Client: The target is a DUF6984 domain-containing protein from Delftia.

Target sequence: MSEELPLHDNSARLLRAEEKALLSAMLSQQKKIPDVENRIALARVYDMSDGGMGSIKFVGSDENTLGENLAEASYFDDDGVQVIITVYGDEAGNLYEVDFWRVDFLPLKKYPQPDSLKLVG

Starting nanobody, numbered sequentially: QVQLVESGGGLVQAGGSLRLSCAASGFTFYRSAIHWYRQAPGKEREWVAAIVGIDGVTHYADSVKGRFTISRDNAKNTVYLQMNSLKPEDTAVYYCNVKIRYPGAGYDDYWGQGTQVTVSS

Structure prediction before any mutation:
């Protein structure tokens, strides 16, 4: 238990409204996660130390094995740079992480609105 | 093991052209981006161009748009930077860079040794 410290002393929190909206949009067609809206509403997360790209990790996922991608989307940031967003699950299909990858690895300028997403995949 | 080998640098007159190659191995193009960066003496490393993901979407710094073209040959695992209308200010060591995005908000960041481009006036 004491060996599962958060990265860089980040405190756990609930999802922000914009994060909930993003996940609802990305996971709307997902079959592996029953009760996805309740899971989103109750989920606790850490902010990741990824240089300000906005990635978050679900509390407890460090004890689990990474599974398949549950959803992938992209959008263009405020300066036209592509951002790729991946929702990862663990081997049991539980939420593991939301990864933001701005292709130049600089901080996000604008958090995506759900209607600006291009679902891939 | 990821390996990057640049080639094609050299001395060229202003207005001339060079084609840089980056032979890449040990990874797949899924969840990766290949960049060219450059660094002139006494200056910070500057991003030049990127080719991203399976679709091969390309992006360019404003200073090189219209003159430089990044491309990729998937069969050869090779990325090219075609540099046309070269100017003395393009003089720099050019680096091939691969970033591979992982769960856990991290990435591997692999650099080649660099290839010198010198543009004489």
């Amino acid at each position: 238990m004491s060996e599962e410290l958060p990265l860089h002393d980040n405190s756990a929190r609930l999802l922000r409204a914009e994060e909930k909206a993003l996940l609802s949009a990305m996971l709307s067609q997902q079959k592996k996660i029953p009760d996805v809206e309740n899971r989103i509403a109750l989920a606790r997360v850490y902010d990741m130390s990824d240089g300000g790209m906005g990635s978050i990790k679900f509390v407890g996922s460090d004890e689990n094995t990474l599974g398949e991608n549950l959803a992938e989307a992209s959008y263009f940031d405020d300066d036209g740079v592509q951002v790729i967003i991946t929702v990862y699950g663990d081997e049991a299909g539980n939420l593991y992480e939301v990864d933001f990858w701005r292709v130049d690895f600089l901080p996000l300028k604008k958090y995506p609105q759900p209607d600006s997403l291009k679902l891939v995949g | 093991q990821v390996q990057l080998v640049e080639s094609g640098g050299g001395l060229v007159q202003a207005g001339g052209s060079l084609r840089l190659s980056c032979a890449a191995s040990g990874f797949t193009f899924y969840r990766s981006a290949i960049h060219w960066y450059r660094q002139a003496p006494g200056k910070e490393r500057e991003w030049v161009a990127a080719i991203v993901g399976i679709d091969g979407v390309t992006h360019y710094a404003d200073s090189v748009k219209g003159r430089f073209t990044i491309s990729r040959d998937n069969a050869k695992n090779t990325v090219y930077l075609q540099m046309n209308s070269l100017k003395p200010e393009d003089t720099a060591v050019y680096y091939c860079n691969v970033k591979i995005r992982y769960p856990g908000a991290g990435y591997d960041d692999y650099w080649g040794q660099g290839t010198q481009v010198t543009v004489s006036s």

Consultant: The structures and binding effects here all come from computation, not measurement.

Client: Would you call p.Phe29Ser with p.Gly53Ile a gain or a loss for binding?

Consultant: A predicted gain, so this becomes the working design. Neither binder position, in CDR1 and CDR2 respectively, touches the target consistently before or after, so contacts don't explain it.

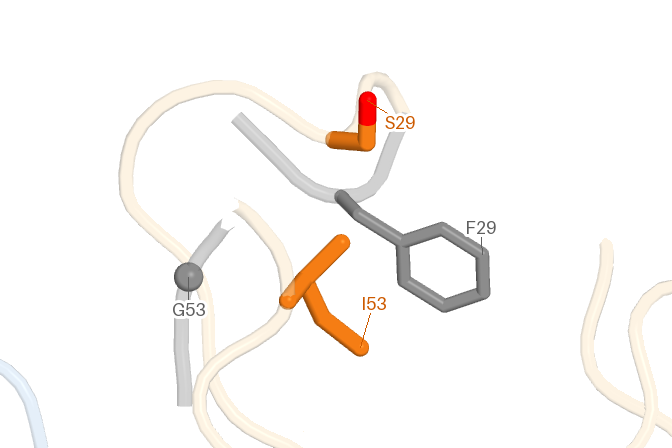
Replacements p.Phe29Ser and p.Gly53Ile, with old side chains gray and new ones orange; target residues, blue in close-ups, are too distant to appear. Throughout, dashed lines are the polar contacts of just the one model drawn; the text follows the consensus of the predictions, so the two can differ.

Client: Could p.Arg31Val with p.Arg101Tyr give a tighter hold?

Consultant: No, a far looser predicted hold, with no reliable placement on the target. Binder Arg31 gives up its contact with target Trp101. In CDR3, Arg101 gives up salt bridges to target Asp50 and Asp99 and hydrogen bonds to Ser55 and the Phe100 backbone. Uncharged tyrosine probably cannot reproduce that network.

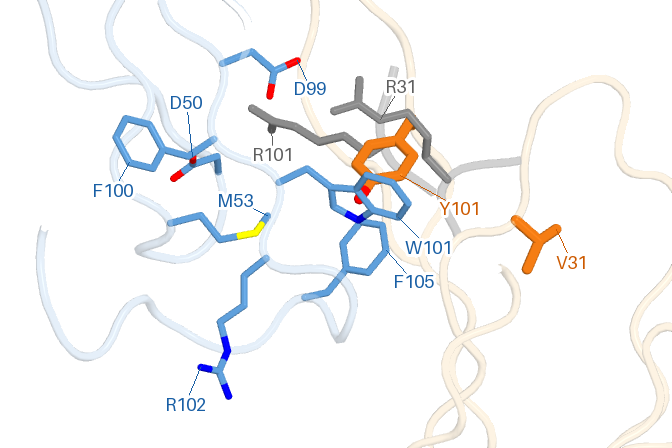
Replacements p.Arg101Tyr and p.Arg31Val, overlaid on the earlier pose near target Asp50, Asp99 and Trp101.

Client: Assess p.Gly104Ser, p.Tyr107Asn and p.Asp108Glu together.

Consultant: Likely to gain a lot of affinity, and all three enter the working design. Binder Ser104 makes a backbone hydrogen bond to target Glu97, which glycine only grazes. Asn107 keeps tyrosine's contact with target Phe105, Glu108 newly brushes that ring, and binder Lys99 reaches target Asp104. CDR3 may sit better, but no single replacement can take the credit.

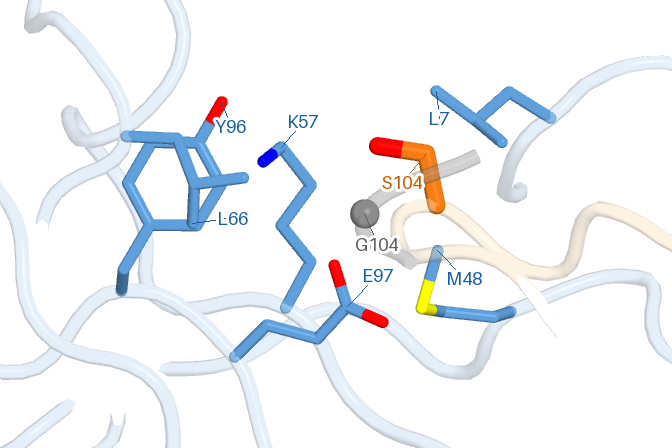
Replacement p.Gly104Ser near target Lys57, Tyr96 and Glu97.

Client: What's the likely effect of p.His35Leu with p.Asp55Thr?

Consultant: Likely a large loss in binding. Leucine's side chain cannot make binder His35's hydrogen bond to the target Val103 backbone, and Thr55 drops aspartate's bond to target Gln82. Binder Arg31 also loses a salt bridge to target Glu72. These polar links probably help position the binder.

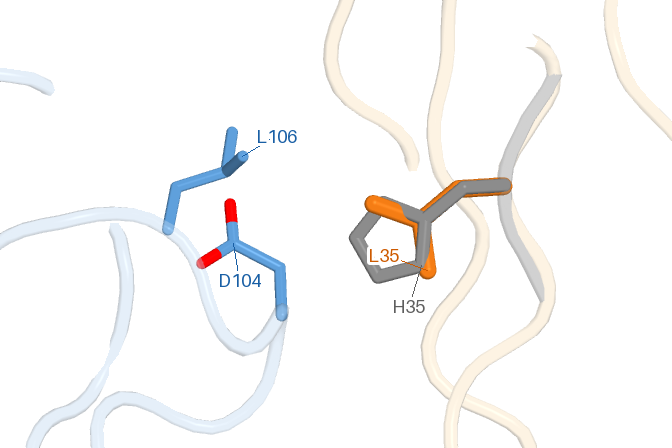
Replacement p.His35Leu near target Asp104 and Leu106.

Client: In your view, is p.Ala33Asn with p.His59Ser a gain or a loss?

Consultant: A large predicted loss. Binder Asn33 keeps alanine's contact with target Trp101 and adds a hydrogen bond to the Val103 backbone. But Ser59 appears too short to cover target Phe76, Val81 and Gln82 as histidine does.

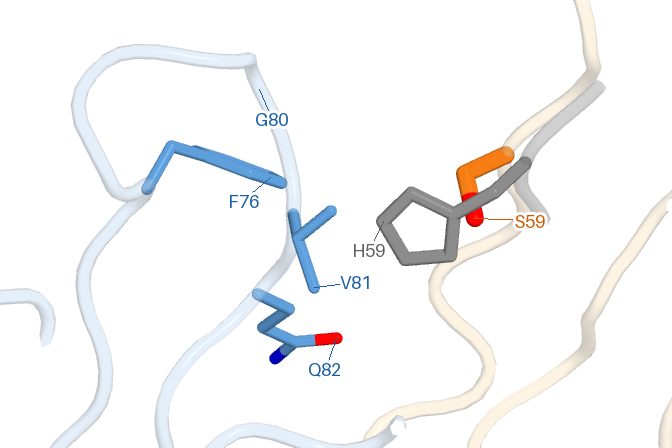
Replacement p.His59Ser near target Phe76, Val81 and Gln82.

Client: Could p.Ser32Met with p.Ala105Trp tighten the hold?

Consultant: No, the predicted hold stays similar, and neither is kept. Binder Met32, like serine, only skims target Trp101. Binder Trp105 extends alanine's contact with target Asp50 to Leu7 and Met48, while binder Ile54 leaves target Val120. Bulk seems tolerated here without paying off.

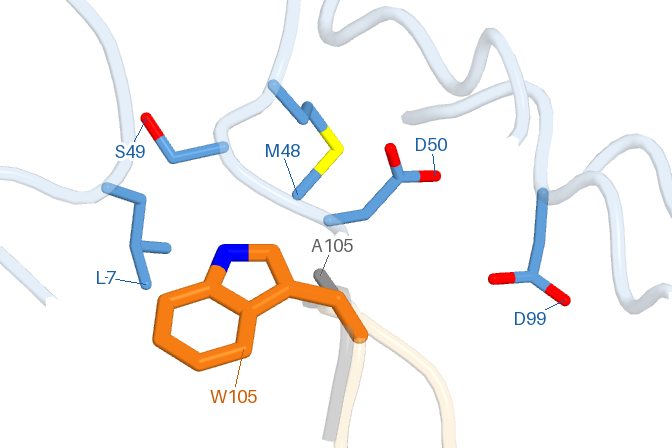
Replacement p.Ala105Trp near target Leu7, Met48 and Asp50.

Client: Is p.Ala33His with p.Ser104Ile likely to gain or lose affinity?

Consultant: Likely to lose a great deal. Binder His33 adds contact with target Val103, and Ile104 meets target Leu7, Met48 and Lys57 while retaining the Glu97 bond. Yet binder Val52, His59 and Lys99 lose target Val103, Phe76 and Asp104, respectively. The larger side chains may displace the binder.

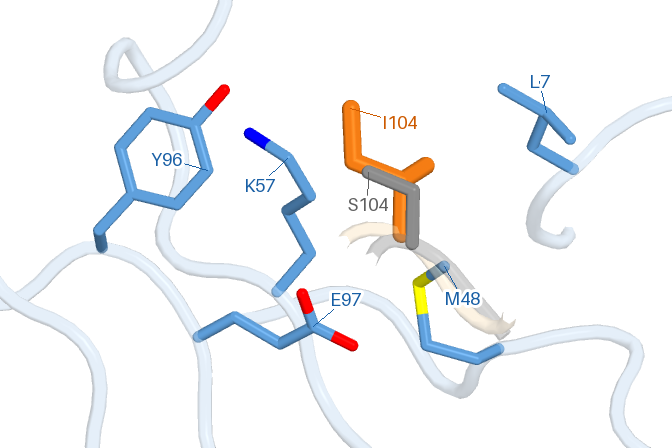
Replacement p.Ser104Ile near target Leu7, Met48, Lys57 and Glu97.

Client: What should I expect from p.Val52Ile with p.Asp109Glu?

Consultant: Likely a large loss in binding. Binder Ile52 adds target Asp104 to valine's Val103 contact, while Glu109 loses aspartate's faint contact with target Phe105. Binder Arg31 and Ile54 both leave target Glu72, suggesting that even slight enlargements can shift the fit.

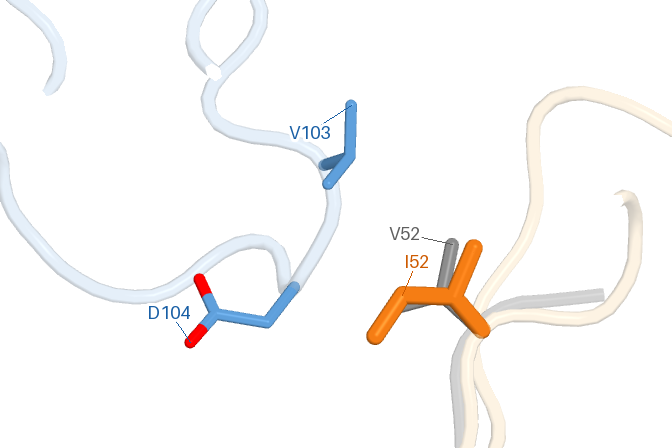
Replacement p.Val52Ile near target Val103 and Asp104.

Client: Would you judge p.Ile54Phe, p.Ile100Phe and p.Arg101Lys a gain or a loss?

Consultant: A large predicted loss. Binder Phe54 trades target Glu72 for Ile84, and binder position 100 still only brushes target Phe105. Lys101 keeps the salt bridge to target Asp99 but loses the bonds to Asp50, Ser55 and Phe100. Charge alone seems insufficient: arginine's broad tip can serve more partners at once.

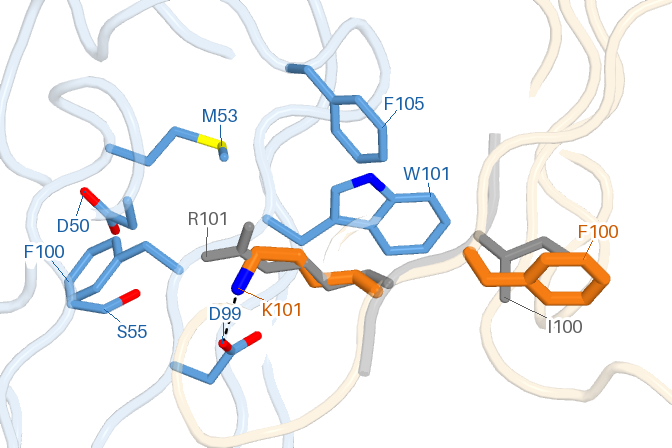
Replacements p.Arg101Lys and p.Ile100Phe near target Asp50, Ser55, Asp99 and Phe105.

Client: Could p.Asp55Glu with p.Ser104Pro grip more tightly?

Consultant: No, a much looser grip is predicted. Binder Glu55 retains the charge but loses the bond to target Gln82. Pro104 rests against target Leu66, Tyr88 and Glu97, but the backbone bond to Glu97 disappears, plausibly because proline has no amide hydrogen to donate.

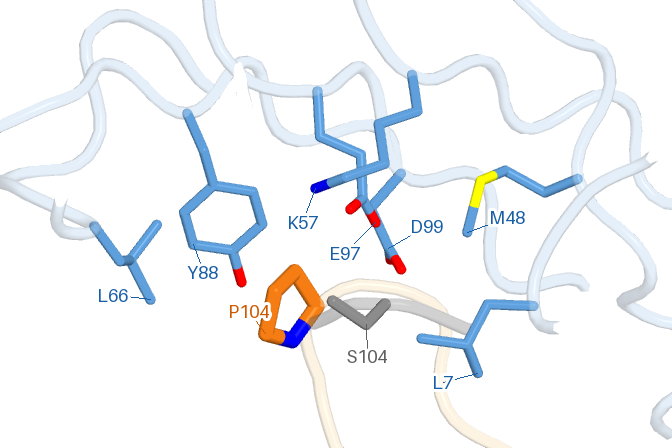
Replacement p.Ser104Pro near target Leu66, Tyr88 and Glu97.

Client: Assess the affinity with p.Arg31His, p.Arg101Trp and p.Glu108Phe.

Consultant: Likely to lose affinity. Binder His31 hydrogen-bonds to target Glu72 and Tyr88, but arginine's salt bridge and its bond to target Thr86 vanish. The binder's new Trp101 lies against target Asp50, Met53 and Trp101 and hydrogen-bonds to Asp99, perhaps partly offsetting the lost salt bridges. Binder position 108 still only grazes target Phe105.

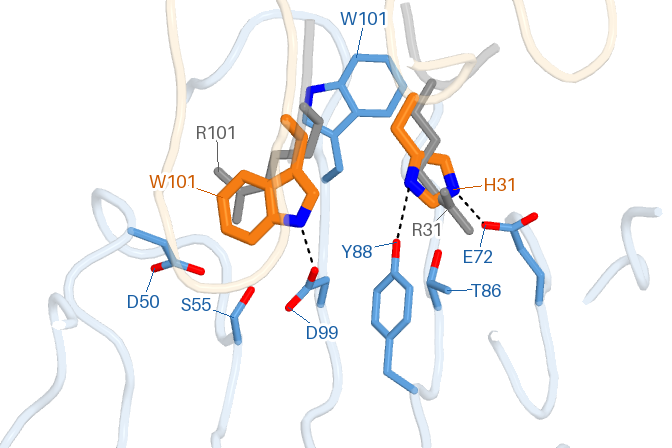
Replacements p.Arg101Trp and p.Arg31His near target Asp50, Glu72, Tyr88 and Asp99.

Client: What's the likely effect of p.Val52Gly, p.Arg101Pro and p.Pro103Ile?

Consultant: Likely a large loss in binding, with no dependable model of the complex. The binder's Arg101 network goes, along with the side chains through which Val52 meets target Val103 and Pro103 meets target Leu66 and Tyr88. Moving a proline may also reshape CDR3.

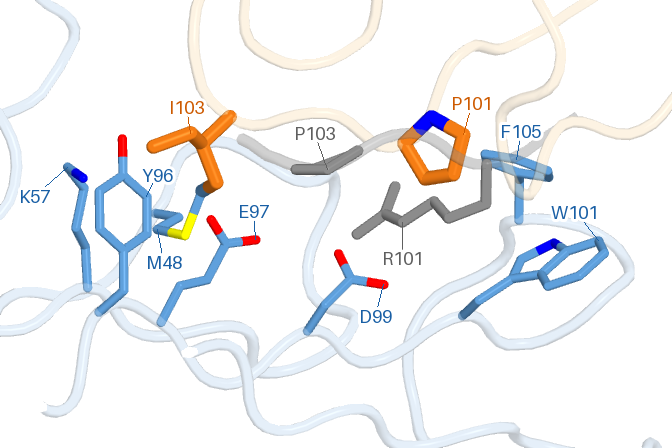
Replacements p.Arg101Pro and p.Pro103Ile near target Glu97, Asp99 and Trp101.

Client: Do you see p.Ser32Ala with p.Gly106Ile as a gain or a loss?

Consultant: A predicted gain, and both join the working design. Binder position 32 still skims target Trp101, and 106 still has no lasting contact. Binder Arg31 now also leans on target Thr86, but contacts otherwise explain little.

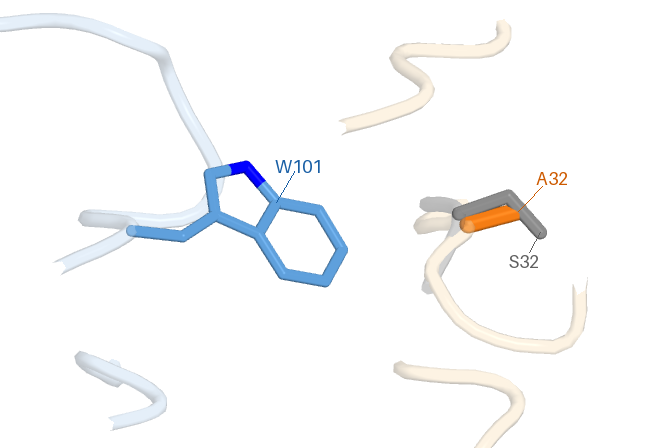
Replacement p.Ser32Ala near target Trp101.

Client: Could p.Arg31Gly, p.His59Tyr and p.Ser104Asn strengthen the hold?

Consultant: No, a looser hold is predicted. Binder Gly31 forfeits the bonds to target Glu72, Thr86 and Tyr88. Tyr59 exchanges target Phe76 for Val81 and Val103, and Asn104 adds hydrogen bonds to target Lys57 and Tyr96. Those additions apparently cannot compensate.

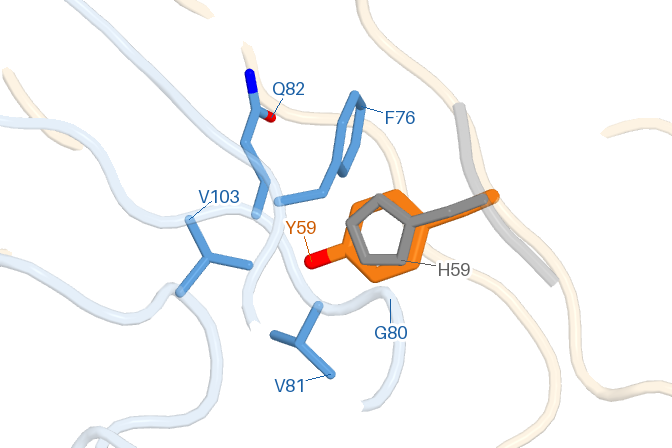
Replacement p.His59Tyr near target Phe76, Val81, Gln82 and Val103.

Client: Are p.Arg101Gln, p.Pro103Asp and p.Asp109Leu likely to gain or lose affinity?

Consultant: Likely to lose heavily, and no trustworthy placement emerges. Binder Gln101 cannot form arginine's salt bridges, and Asp103 puts a charge where proline meets target Leu66 and Tyr88, probably a poor match. Binder Asp109's contact with target Phe105 is no longer assured.

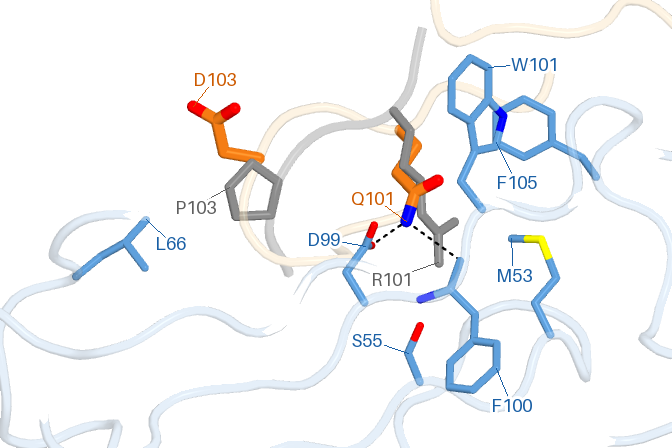
Replacements p.Arg101Gln and p.Pro103Asp near target Ser55, Leu66 and Asp99.

Client: Which design comes out best, and what does this target want?

Consultant: The working design carrying p.Phe29Ser, p.Ser32Ala, p.Gly53Ile, p.Gly104Ser, p.Gly106Ile, p.Tyr107Asn and p.Asp108Glu. It is predicted to bind far better than the start, with a confidently modelled interface.

Its sequence: QVQLVESGGGLVQAGGSLRLSCAASGFTSYRAAIHWYRQAPGKEREWVAAIVIIDGVTHYADSVKGRFTISRDNAKNTVYLQMNSLKPEDTAVYYCNVKIRYPSAINEDYWGQGTQVTVSS

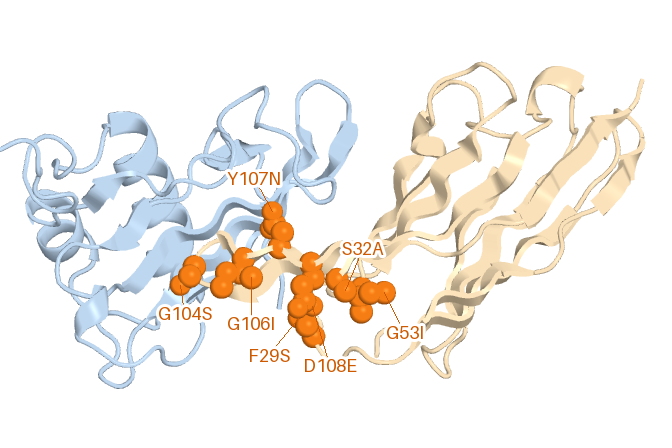
The final complex, with the target pale blue, the binder pale orange and side chains that differ from the start as orange spheres.

Consultant: Replacements always come in groups, so individual preferences are inferences. The predictions favor binder arginines at 101, for target Asp50 and Asp99, and at 31, for target Glu72, Thr86 and Tyr88. They favor binder His35 bonding to the target Val103 backbone, Asp55 bonding to target Gln82, and His59 covering target Phe76.

Compact nonpolar binder residues suit the packing sites: Ala33 against target Trp101, Val52 against Val103, Ile54 against Val120, and Pro103 against Leu66 and Tyr88. Binder position 104 appears to need a small residue whose backbone can bond to target Glu97, while Lys99, Asn107 and Asp109 gather around target Phe105.

The predictions argue against replacing either arginine, even with lysine at 101, enlarging binder positions 33, 52 or 104, and trading established polar bonds for extra surface contact.